This site presents a mixed chemical problem: its largely helical surface sets aromatic and aliphatic side chains beside charged ones, so a binder has to cover the former while giving the latter polar partners. The target is a phage protein from Clostridium, possibly a single domain of it, and the binder is a 124-residue nanobody. All structures and changes in binding described here come from computational prediction, and none is measured experimentally.

Target sequence: MDNNILRQAEHSLAVHEVKSATTELKEFIPSLVELNKTVYTEMLNQGFDEQQAFKFSCEYTLKTVFQGN

Starting nanobody: QVQLQESGGGLEQAGDSLRLSCAASGLTDSTGDMGWFRQAPGKEREFVAYIFYFTGSTYYTNSVKGRFTISRDNAKNTVYLQMNSLKPEDTAVYYCARLDPSKGTTPRGMVAYWGQGTQVTVSS

A model of the two together, with the target as the first chain:
């Protein structure tokens, strides 16, 4: 009884932790899209062509994700 | 305490080549992105080139694309700007910059540290 209940509680806690982390990541997506669009537009304004502006803004946004928030 | 020192500027004729260097000192983290800006007399400072540290990807404004090349020697904490096929319109003070994308969304807003500048003059 105690071993089965403890194992079920540990599993439920682990599932909850994964769901919480996923929810937090999803909350950042709209901000990343807005960042990407803003950087793209500013690169165009600075004289970069569309291809470079797009590639730069995507790389910039990905760096923001990997370097933290 | 971070210092960026440009060198290699000078007087050139149109069609010539010139290589600028930017040595960085006092960096606590050498993994930052680098870029070059320039400012012509009576004009605002404009973005020229960018190099991402981790990927090595390079980006250039249309006015210099195909003529200028940004490169980096991580062992020396030095970034270079190779300027080929120089034009009188390239006359400006050239500034090296250490960039931090987390600080802003515009090229100037991303600059964490500026160099002191080196003059490049191209006569026809």
């Amino acid at each position: 009884m105690d071993n089965n209940i403890l194992r079920q509680a540990e599993h439920s806690l682990a599932v909850h932790e994964v769901k919480s982390a996923t929810t937090e990541l999803k909350e950042f997506i709209p901000s990343l899209v807005e960042l990407n669009k803003t950087v793209y537009t500013e690169m165009l304004n600075q004289g970069f062509d569309e291809q470079q502006a797009f590639k730069f803004s995507c790389e910039y946004t990905l760096k923001t994700v990997f370097q933290g928030n | 305490q971070v210092q960026l020192q440009e060198s290699g500027g000078g007087l050139e004729q149109a069609g010539d080549s010139l290589r600028l260097s930017c040595a960085a000192s006092g960096l606590t983290d050498s993994t930052g992105d680098m870029g070059w800006f320039r400012q012509a007399p009576g004009k605002e400072r404009e973005f020229v080139a960018y190099i991402f540290y981790f990927t090595g990807s390079t980006y250039y404004t249309n006015s210099v694309k195909g003529r200028f090349t940004i490169s980096r020697d991580n062992a020396k904490n030095t970034v270079y700007l190779q300027m080929n096929s120089l034009k009188p319109e390239d006359t400006a003070v050239y500034y090296c910059a250490r960039l931090d994308p987390s600080k802003g969304t515009t090229p100037r807003g991303m600059v964490a540290y500026w160099g002191q500048g080196t003059q490049v003059t191209v006569s026809s």

Numbering runs sequentially along each chain, without an antibody scheme. In the starting model, the binder's CDR2 loop lies against target Phe56 and Glu59, while CDR1 reaches target Lys63. CDR3 meets target Tyr60 and the stretch from Thr38 to Gln46, and the framework covers the target loop around Phe48. Each variant is made from, and compared with, the best design so far, called the reference.

The first variant combines F52V and P107R. In the reference, Phe52 of CDR2 rests against target Phe56, Glu59, Tyr60 and Lys63, and Pro107 of CDR3 against target Gln46. The modelled interaction gets much weaker. The binder cannot be placed reliably, so its new contacts are unknown. Valine probably leaves much of the ring's space empty, although the arginine may also contribute.

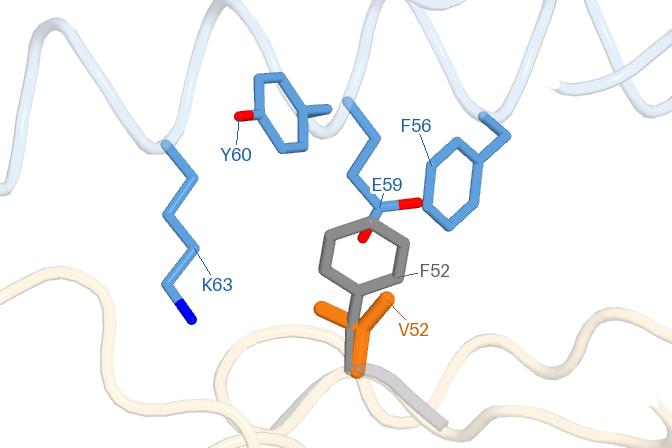
F52V overlaid on the reference pose, with the old side chain gray, the new one orange, and target Phe56, Glu59, Tyr60 and Lys63 blue. Each close-up shows one of several predicted models, with close polar atoms joined by dashes; the text goes by what most predictions agree on, which may be fewer bonds.

Y50I and Y59E replace CDR2 tyrosines that both touch target Phe56. Binder Tyr59 also lies along target Gln52 and Lys55 and hydrogen-bonds to target Glu59. Predicted affinity is lower, and the binding geometry is uncertain. Loss of aromatic cover over this helix is a plausible cause.

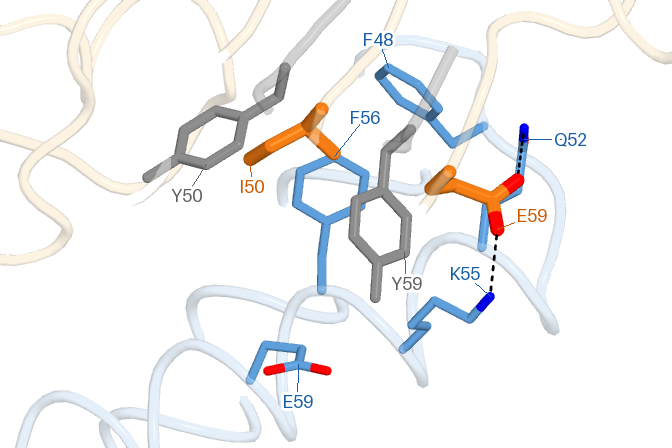
Y59E and Y50I beside target Phe48, Gln52, Lys55, Phe56 and Glu59.

F52Y and F54Y each add a hydroxyl to a CDR2 ring: the closely surrounded Phe52, and Phe54, which only grazes target Gln67. The modelled interface deteriorates, with no dependable arrangement of the chains. A hydroxyl at binder position 52 may be hard to accommodate, but the edits cannot be separated.

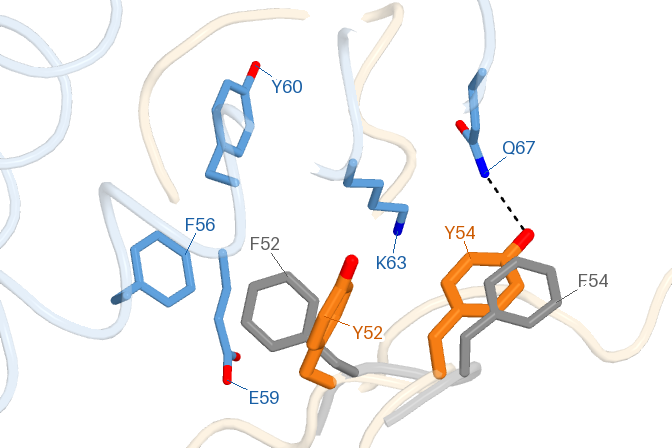
F52Y and F54Y with target Phe56, Glu59, Tyr60, Lys63 and Gln67.

In CDR3, K103L changes a lysine with no persistent target contact, and G104Q changes a glycine whose backbone hydrogen-bonds to target Tyr60. The pair is predicted to boost binding, and this variant becomes the reference. Binder Leu103 still has no steady partner, and Gln104 merely brushes target Tyr60, so these contacts do not explain the gain. Replacing glycine may restrict the loop to more suitable shapes.

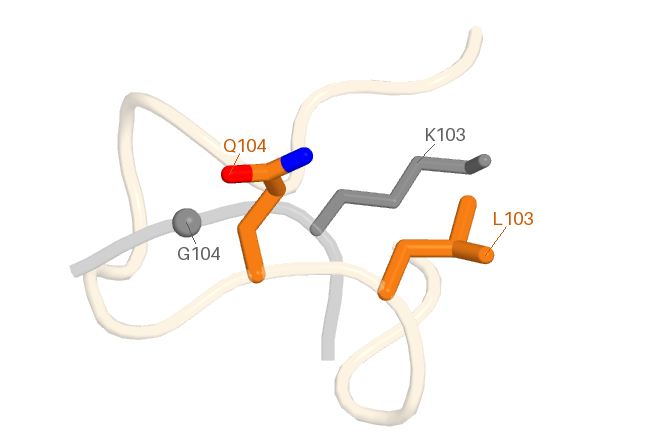
G104Q and K103L, with no target residue near enough to be drawn.

Y50F removes a hydroxyl from the binder ring beside target Phe56. It comes with Y59S, at a tyrosine that now touches target Phe48 as well as its earlier partners. Predicted affinity is far lower, and no reliable complex emerges. Serine keeps a hydroxyl but is probably too short to reach target Glu59 or to replace the ring's surface.

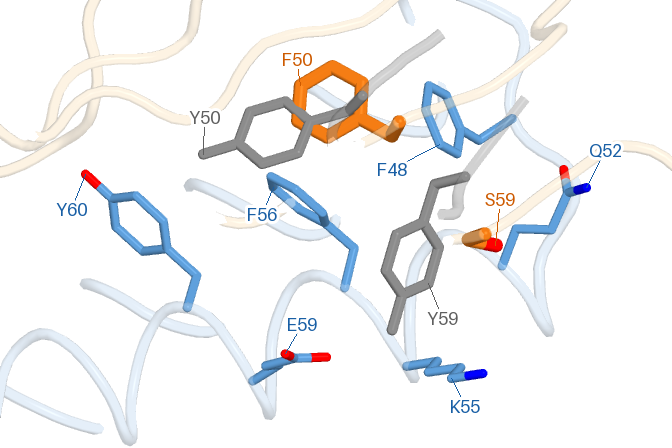
Y59S and Y50F near target Phe48, Gln52, Lys55, Phe56, Glu59 and Tyr60.

T106W and R108L alter CDR3 residues that make only glancing contact in the reference, Thr106 with target Thr38 and Tyr60, and Arg108 with target Glu42 and Gln46. The modelled interaction gets stronger, and both edits are carried forward. Binder Trp106 lies against target Val39, Glu42, Met43, Phe56 and Tyr60, hydrogen-bonding to the last, whereas binder Leu108 has no consistent contact. The indole plausibly helps by filling a largely hydrophobic space, though replacing the arginine could matter too.

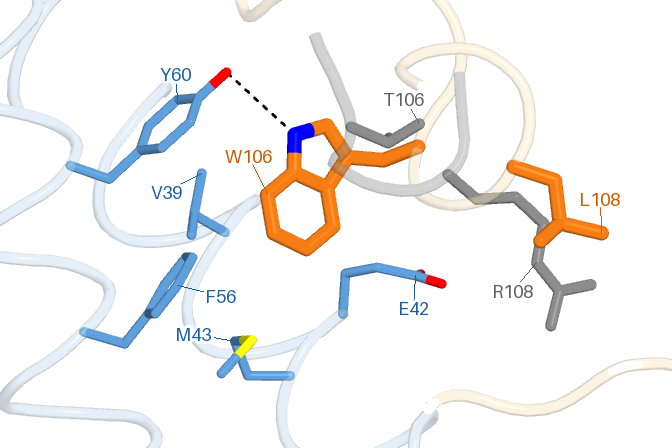
T106W and R108L, with the old binder overlaid on the new pose, beside target Val39, Glu42, Met43, Phe56 and Tyr60.

D33F replaces the CDR1 aspartate that forms a salt bridge with target Lys63, while W106Y puts a smaller ring in place of the newly seated tryptophan. The modelled interface deteriorates sharply, leaving the binder's position unresolved. Phenylalanine cannot pair with the lysine's charge, which is one likely cost; the tyrosine's share is unknown.

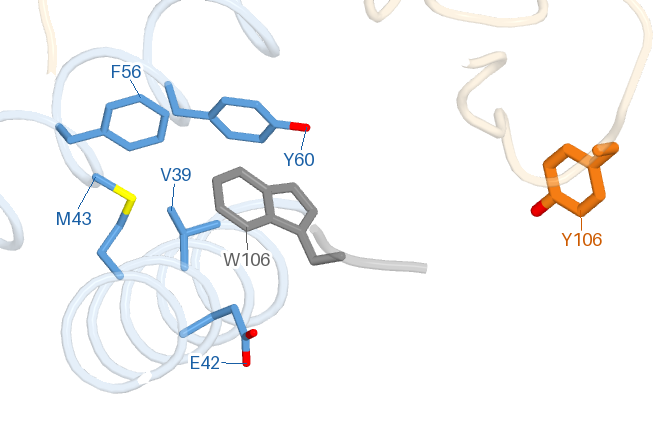
W106Y on the reference pose, with target Val39, Glu42, Met43, Phe56 and Tyr60.

F52E and P107Q put polar side chains in place of the binder ring between target Phe56, Glu59, Tyr60 and Lys63 and the proline beside target Gln46. Together they are predicted to diminish binding greatly, and no trustworthy contacts can be assigned. Although target Lys63 is close, a carboxylate here would probably be partly buried next to target Glu59.

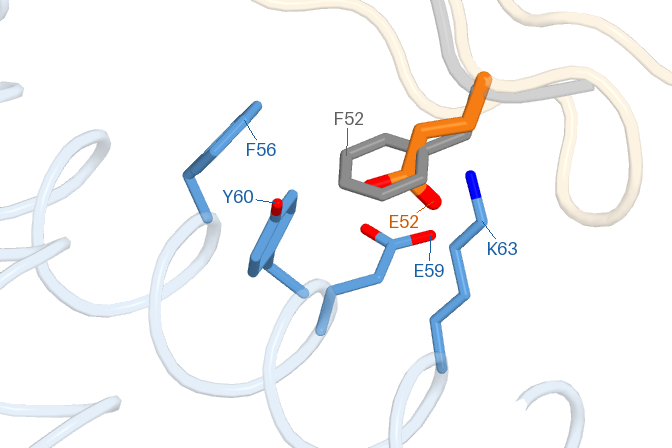
F52E on the reference pose, among target Phe56, Glu59, Tyr60 and Lys63.

Y50D and F52V exchange CDR2 rings that share target Phe56 as a partner. The modelled interaction becomes far weaker, without a well-defined binding mode. Neither short side chain seems able to cover the target's aromatic patch, and aspartate would be costly to strip of water there.

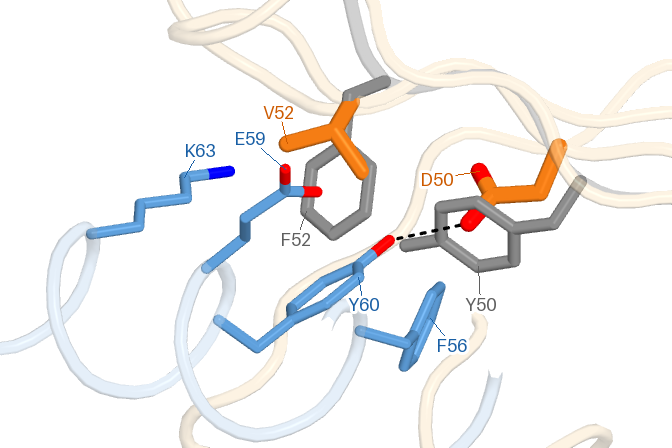
F52V and Y50D facing target Phe56, Glu59, Tyr60 and Lys63.

Another variant pairs D33W, at the salt bridge to target Lys63, with F54I, at the light contact with target Gln67. Predicted affinity is much lower, and the binder's placement is doubtful. As with phenylalanine at binder position 33, a bulky neutral ring presumably deprives the lysine of its countercharge.

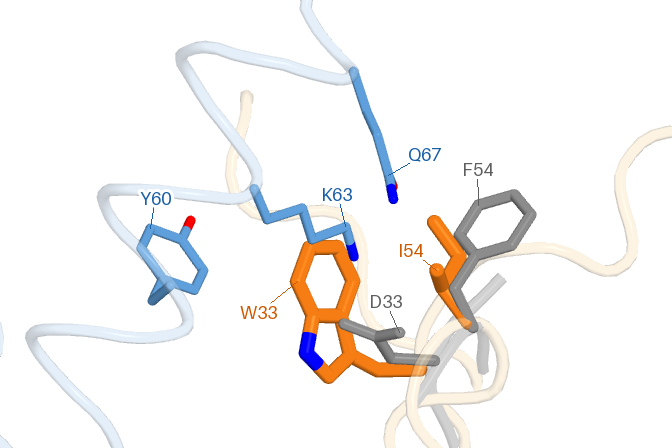
D33W and F54I on the reference pose, near target Tyr60, Lys63 and Gln67.

T58P changes a CDR2 threonine that skims target Gln52, and Y59F removes the hydroxyl that bonds to target Glu59. The modelled interface deteriorates markedly. Binder Phe59 keeps the tyrosine's neighbours but lacks its hydrogen bond, and Pro58 stays marginal. In the framework, Phe47 loses contact with target Gln46, and Thr61 trades its packing against target Gly47 and Phe48 for a hydrogen bond to that glycine's backbone. The missing hydroxyl may be responsible, but proline could equally disturb the strand supporting CDR2.

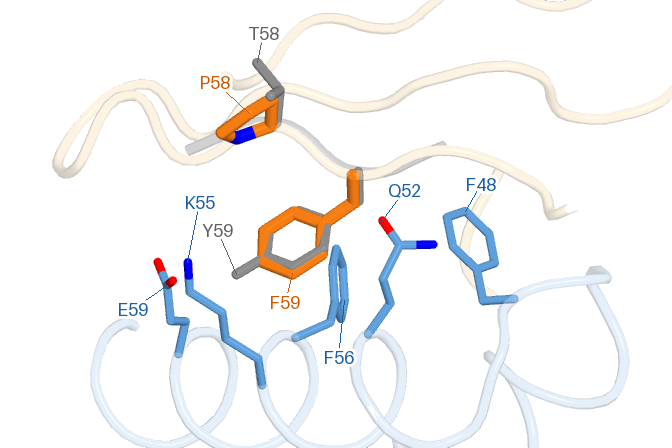
Y59F and T58P alongside target Phe48, Gln52, Lys55, Phe56 and Glu59.

Y50F, at the contact with target Phe56, is next combined with T55I, at a CDR2 threonine that touches and hydrogen-bonds to target Glu59. The modelled interaction gets much weaker, and the complex is poorly defined. Isoleucine is branched like threonine but has no side-chain donor for the carboplate's oxygens, a likely penalty. A cost from Y50F cannot be excluded.

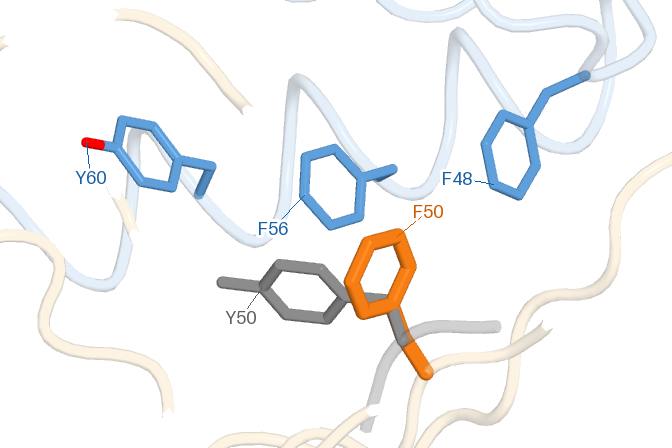
Y50F with target Phe48, Phe56 and Tyr60.

F52L substitutes an aliphatic group for the ring against target Phe56 and Tyr60, and S57R replaces a CDR2 serine hydrogen-bonded to target Glu59. These edits are predicted to diminish binding substantially, and they yield no credible geometry. Leucine may lack the flat shape required, while arginine, despite its complementary charge, may be too long for the serine's place.

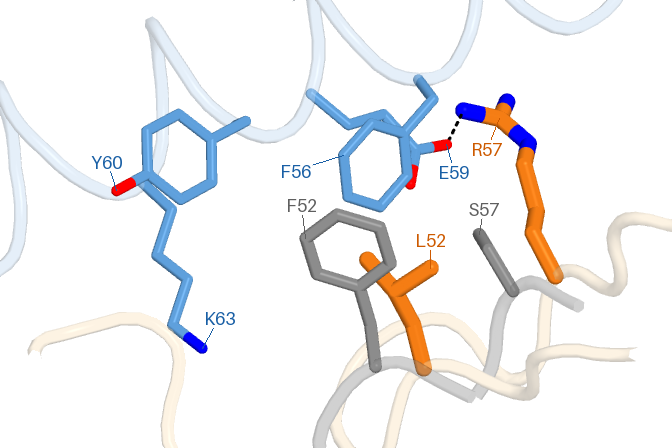
F52L and S57R beside target Phe56, Glu59, Tyr60 and Lys63.

Y50V shortens the binder side chain resting on target Phe56, and T58Q lengthens the one at the edge of target Gln52. Predicted affinity is lower. Both new residues keep those contacts, and binder Asp33 gains packing against target Lys63. The contacts therefore offer little explanation, though valine presumably covers less surface than tyrosine.

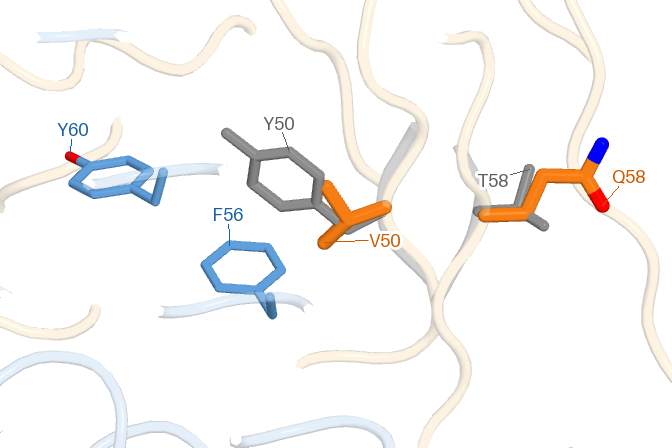
Y50V and T58Q with target Phe56 and Tyr60.

D33N neutralizes the binder's partner for target Lys63, while S57I removes a hydroxyl directed at target Glu59. The modelled interface deteriorates severely, and the new side chains cannot be located with confidence. Asparagine nearly preserves aspartate's shape, so charge may be what matters there, but the lost serine hydrogen bond could also account for the result.

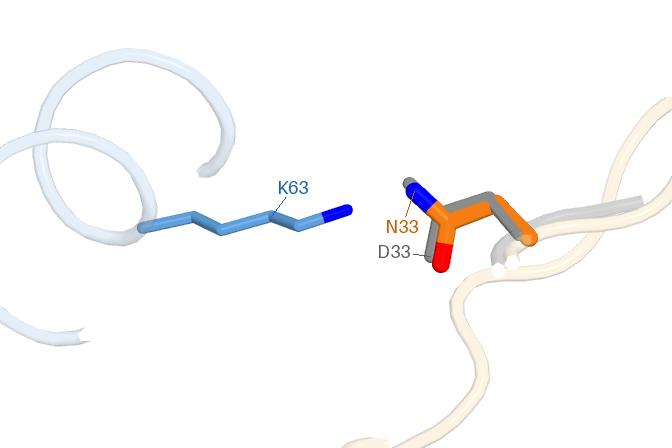
D33N on the reference pose, next to target Lys63.

Y50K introduces a charge at the contact with target Phe56. Its companion, P101V, replaces a CDR3 proline that sits against target Tyr60 and hydrogen-bonds to it through the backbone. The modelled interaction is far weaker, with no settled orientation. Lysine may cover the aromatic patch poorly, and valine may loosen a turn held by proline.

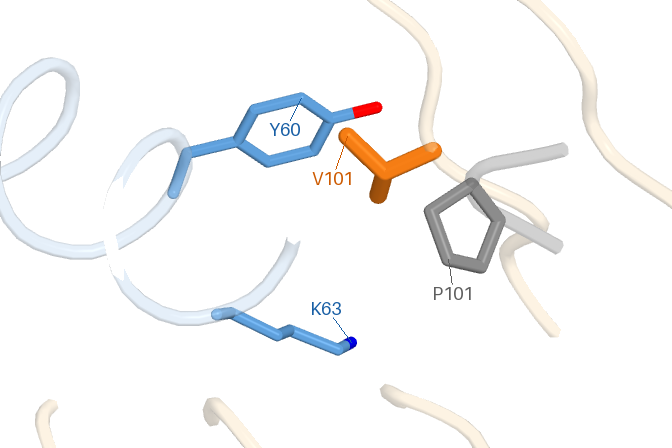
P101V on the reference pose, by target Tyr60 and Lys63.

Y59W enlarges the CDR2 ring that bonds to target Glu59, and W106N shrinks the CDR3 residue spanning target Val39, Met43, Phe56 and Tyr60. Predicted affinity falls steeply, and the structure is too uncertain to give contacts. An indole at binder position 59 probably cannot reproduce the tyrosine's hydrogen-bond geometry, while asparagine gives up nonpolar contact.

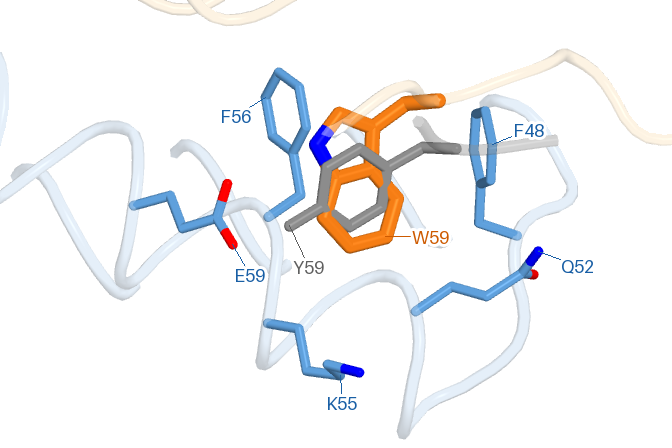
Y59W among target Phe48, Gln52, Lys55, Phe56 and Glu59.

W106T returns that same broadly contacting tryptophan to threonine, and M110A trims a CDR3 methionine that now only brushes target Tyr60. The modelled interface improves, making this variant the reference. Binder Thr106 touches target Thr38, Val39 and Glu42, and hydrogen-bonds to that glutamate and, through its backbone, to target Tyr60. Binder Ala110 remains peripheral. Elsewhere in the binder, Thr105 gains a backbone hydrogen bond to target Tyr60 as Pro101 loses its own, Pro107 reaches target Val39, and Phe47 meets target Met43. Binder Asn62 gives up side-chain bonds to the backbone of target Gly47 and Asp49. The smaller side chains may together let CDR3 settle differently, so that the loop does the work of the indole.

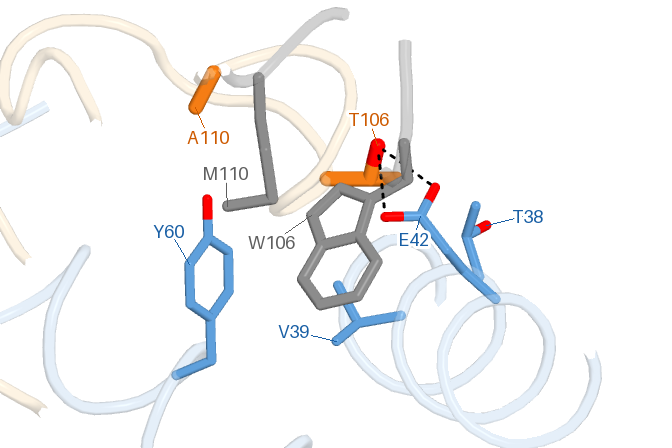
W106T and M110A, with the old binder overlaid on the new pose, beside target Thr38, Val39, Glu42 and Tyr60.

D33I replaces the aspartate paired with target Lys63, and Y59R replaces the tyrosine that lies across target Phe48, Gln52, Lys55 and Phe56 and bonds to Glu59. The combination is predicted to diminish binding greatly, and no convincing complex forms in the model. Any attraction between arginine and target Glu59 apparently fails to offset losing the ring and the salt bridge.

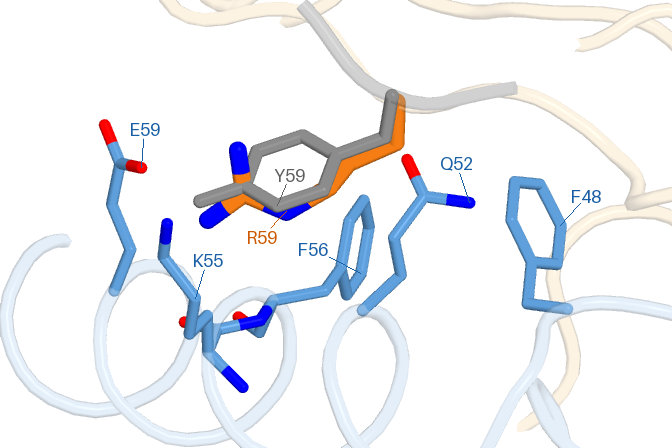
Y59R on the reference pose, with target Phe48, Gln52, Lys55, Phe56 and Glu59.

The best design overall is the variant produced by W106T and M110A. It differs from the start by K103L, G104Q, R108L and M110A, all in CDR3. Its predicted affinity is much higher than that of the starting nanobody, and its interface is modelled with moderate confidence.

Final nanobody: QVQLQESGGGLEQAGDSLRLSCAASGLTDSTGDMGWFRQAPGKEREFVAYIFYFTGSTYYTNSVKGRFTISRDNAKNTVYLQMNSLKPEDTAVYYCARLDPSLQTTPLGAVAYWGQGTQVTVSS

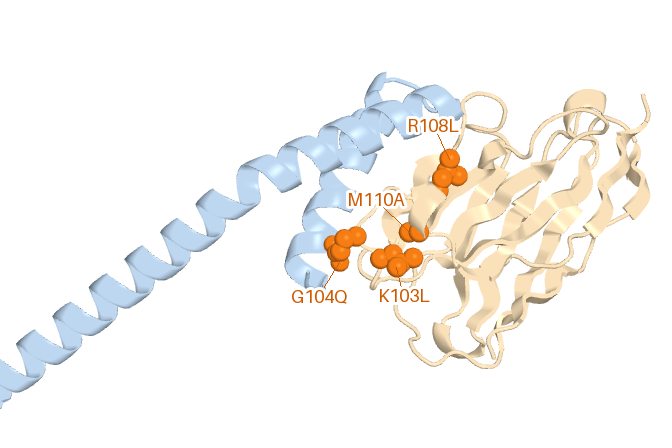
The whole final complex, with the target pale blue, the binder pale orange, and side chains that differ from the start as orange spheres.

For this target, the predictions favor an aromatic CDR2 core with closely fitted polar partners. Binder Tyr50, Phe52 and Tyr59 cover the surface around target Phe56, the hydroxyls of binder Thr55, Ser57 and Tyr59 engage target Glu59, and binder Asp33 supplies a negative charge for target Lys63. In the framework, Phe47, Thr61 and Asn62 hold the region around target Phe48, and Lys65 pairs with target Asp49, although no variant tests these positions.

In CDR3, the predictions favor a loop that fits as a whole, with either tryptophan at position 106 or, better, threonine there together with Ala110. In the latter arrangement, binder Pro107 lies against target Val39, Met43, Phe56 and Tyr60, binder Gln104 reaches target Thr64 and Asn69, and binder Leu108 meets target Glu42 and Gln46. Because the edits come in pairs, each residue's role remains an inference. The predictions nonetheless consistently disfavor shrinking or charging the core rings, swapping them even for similar aromatics, removing the hydroxyls around target Glu59, or neutralizing binder Asp33.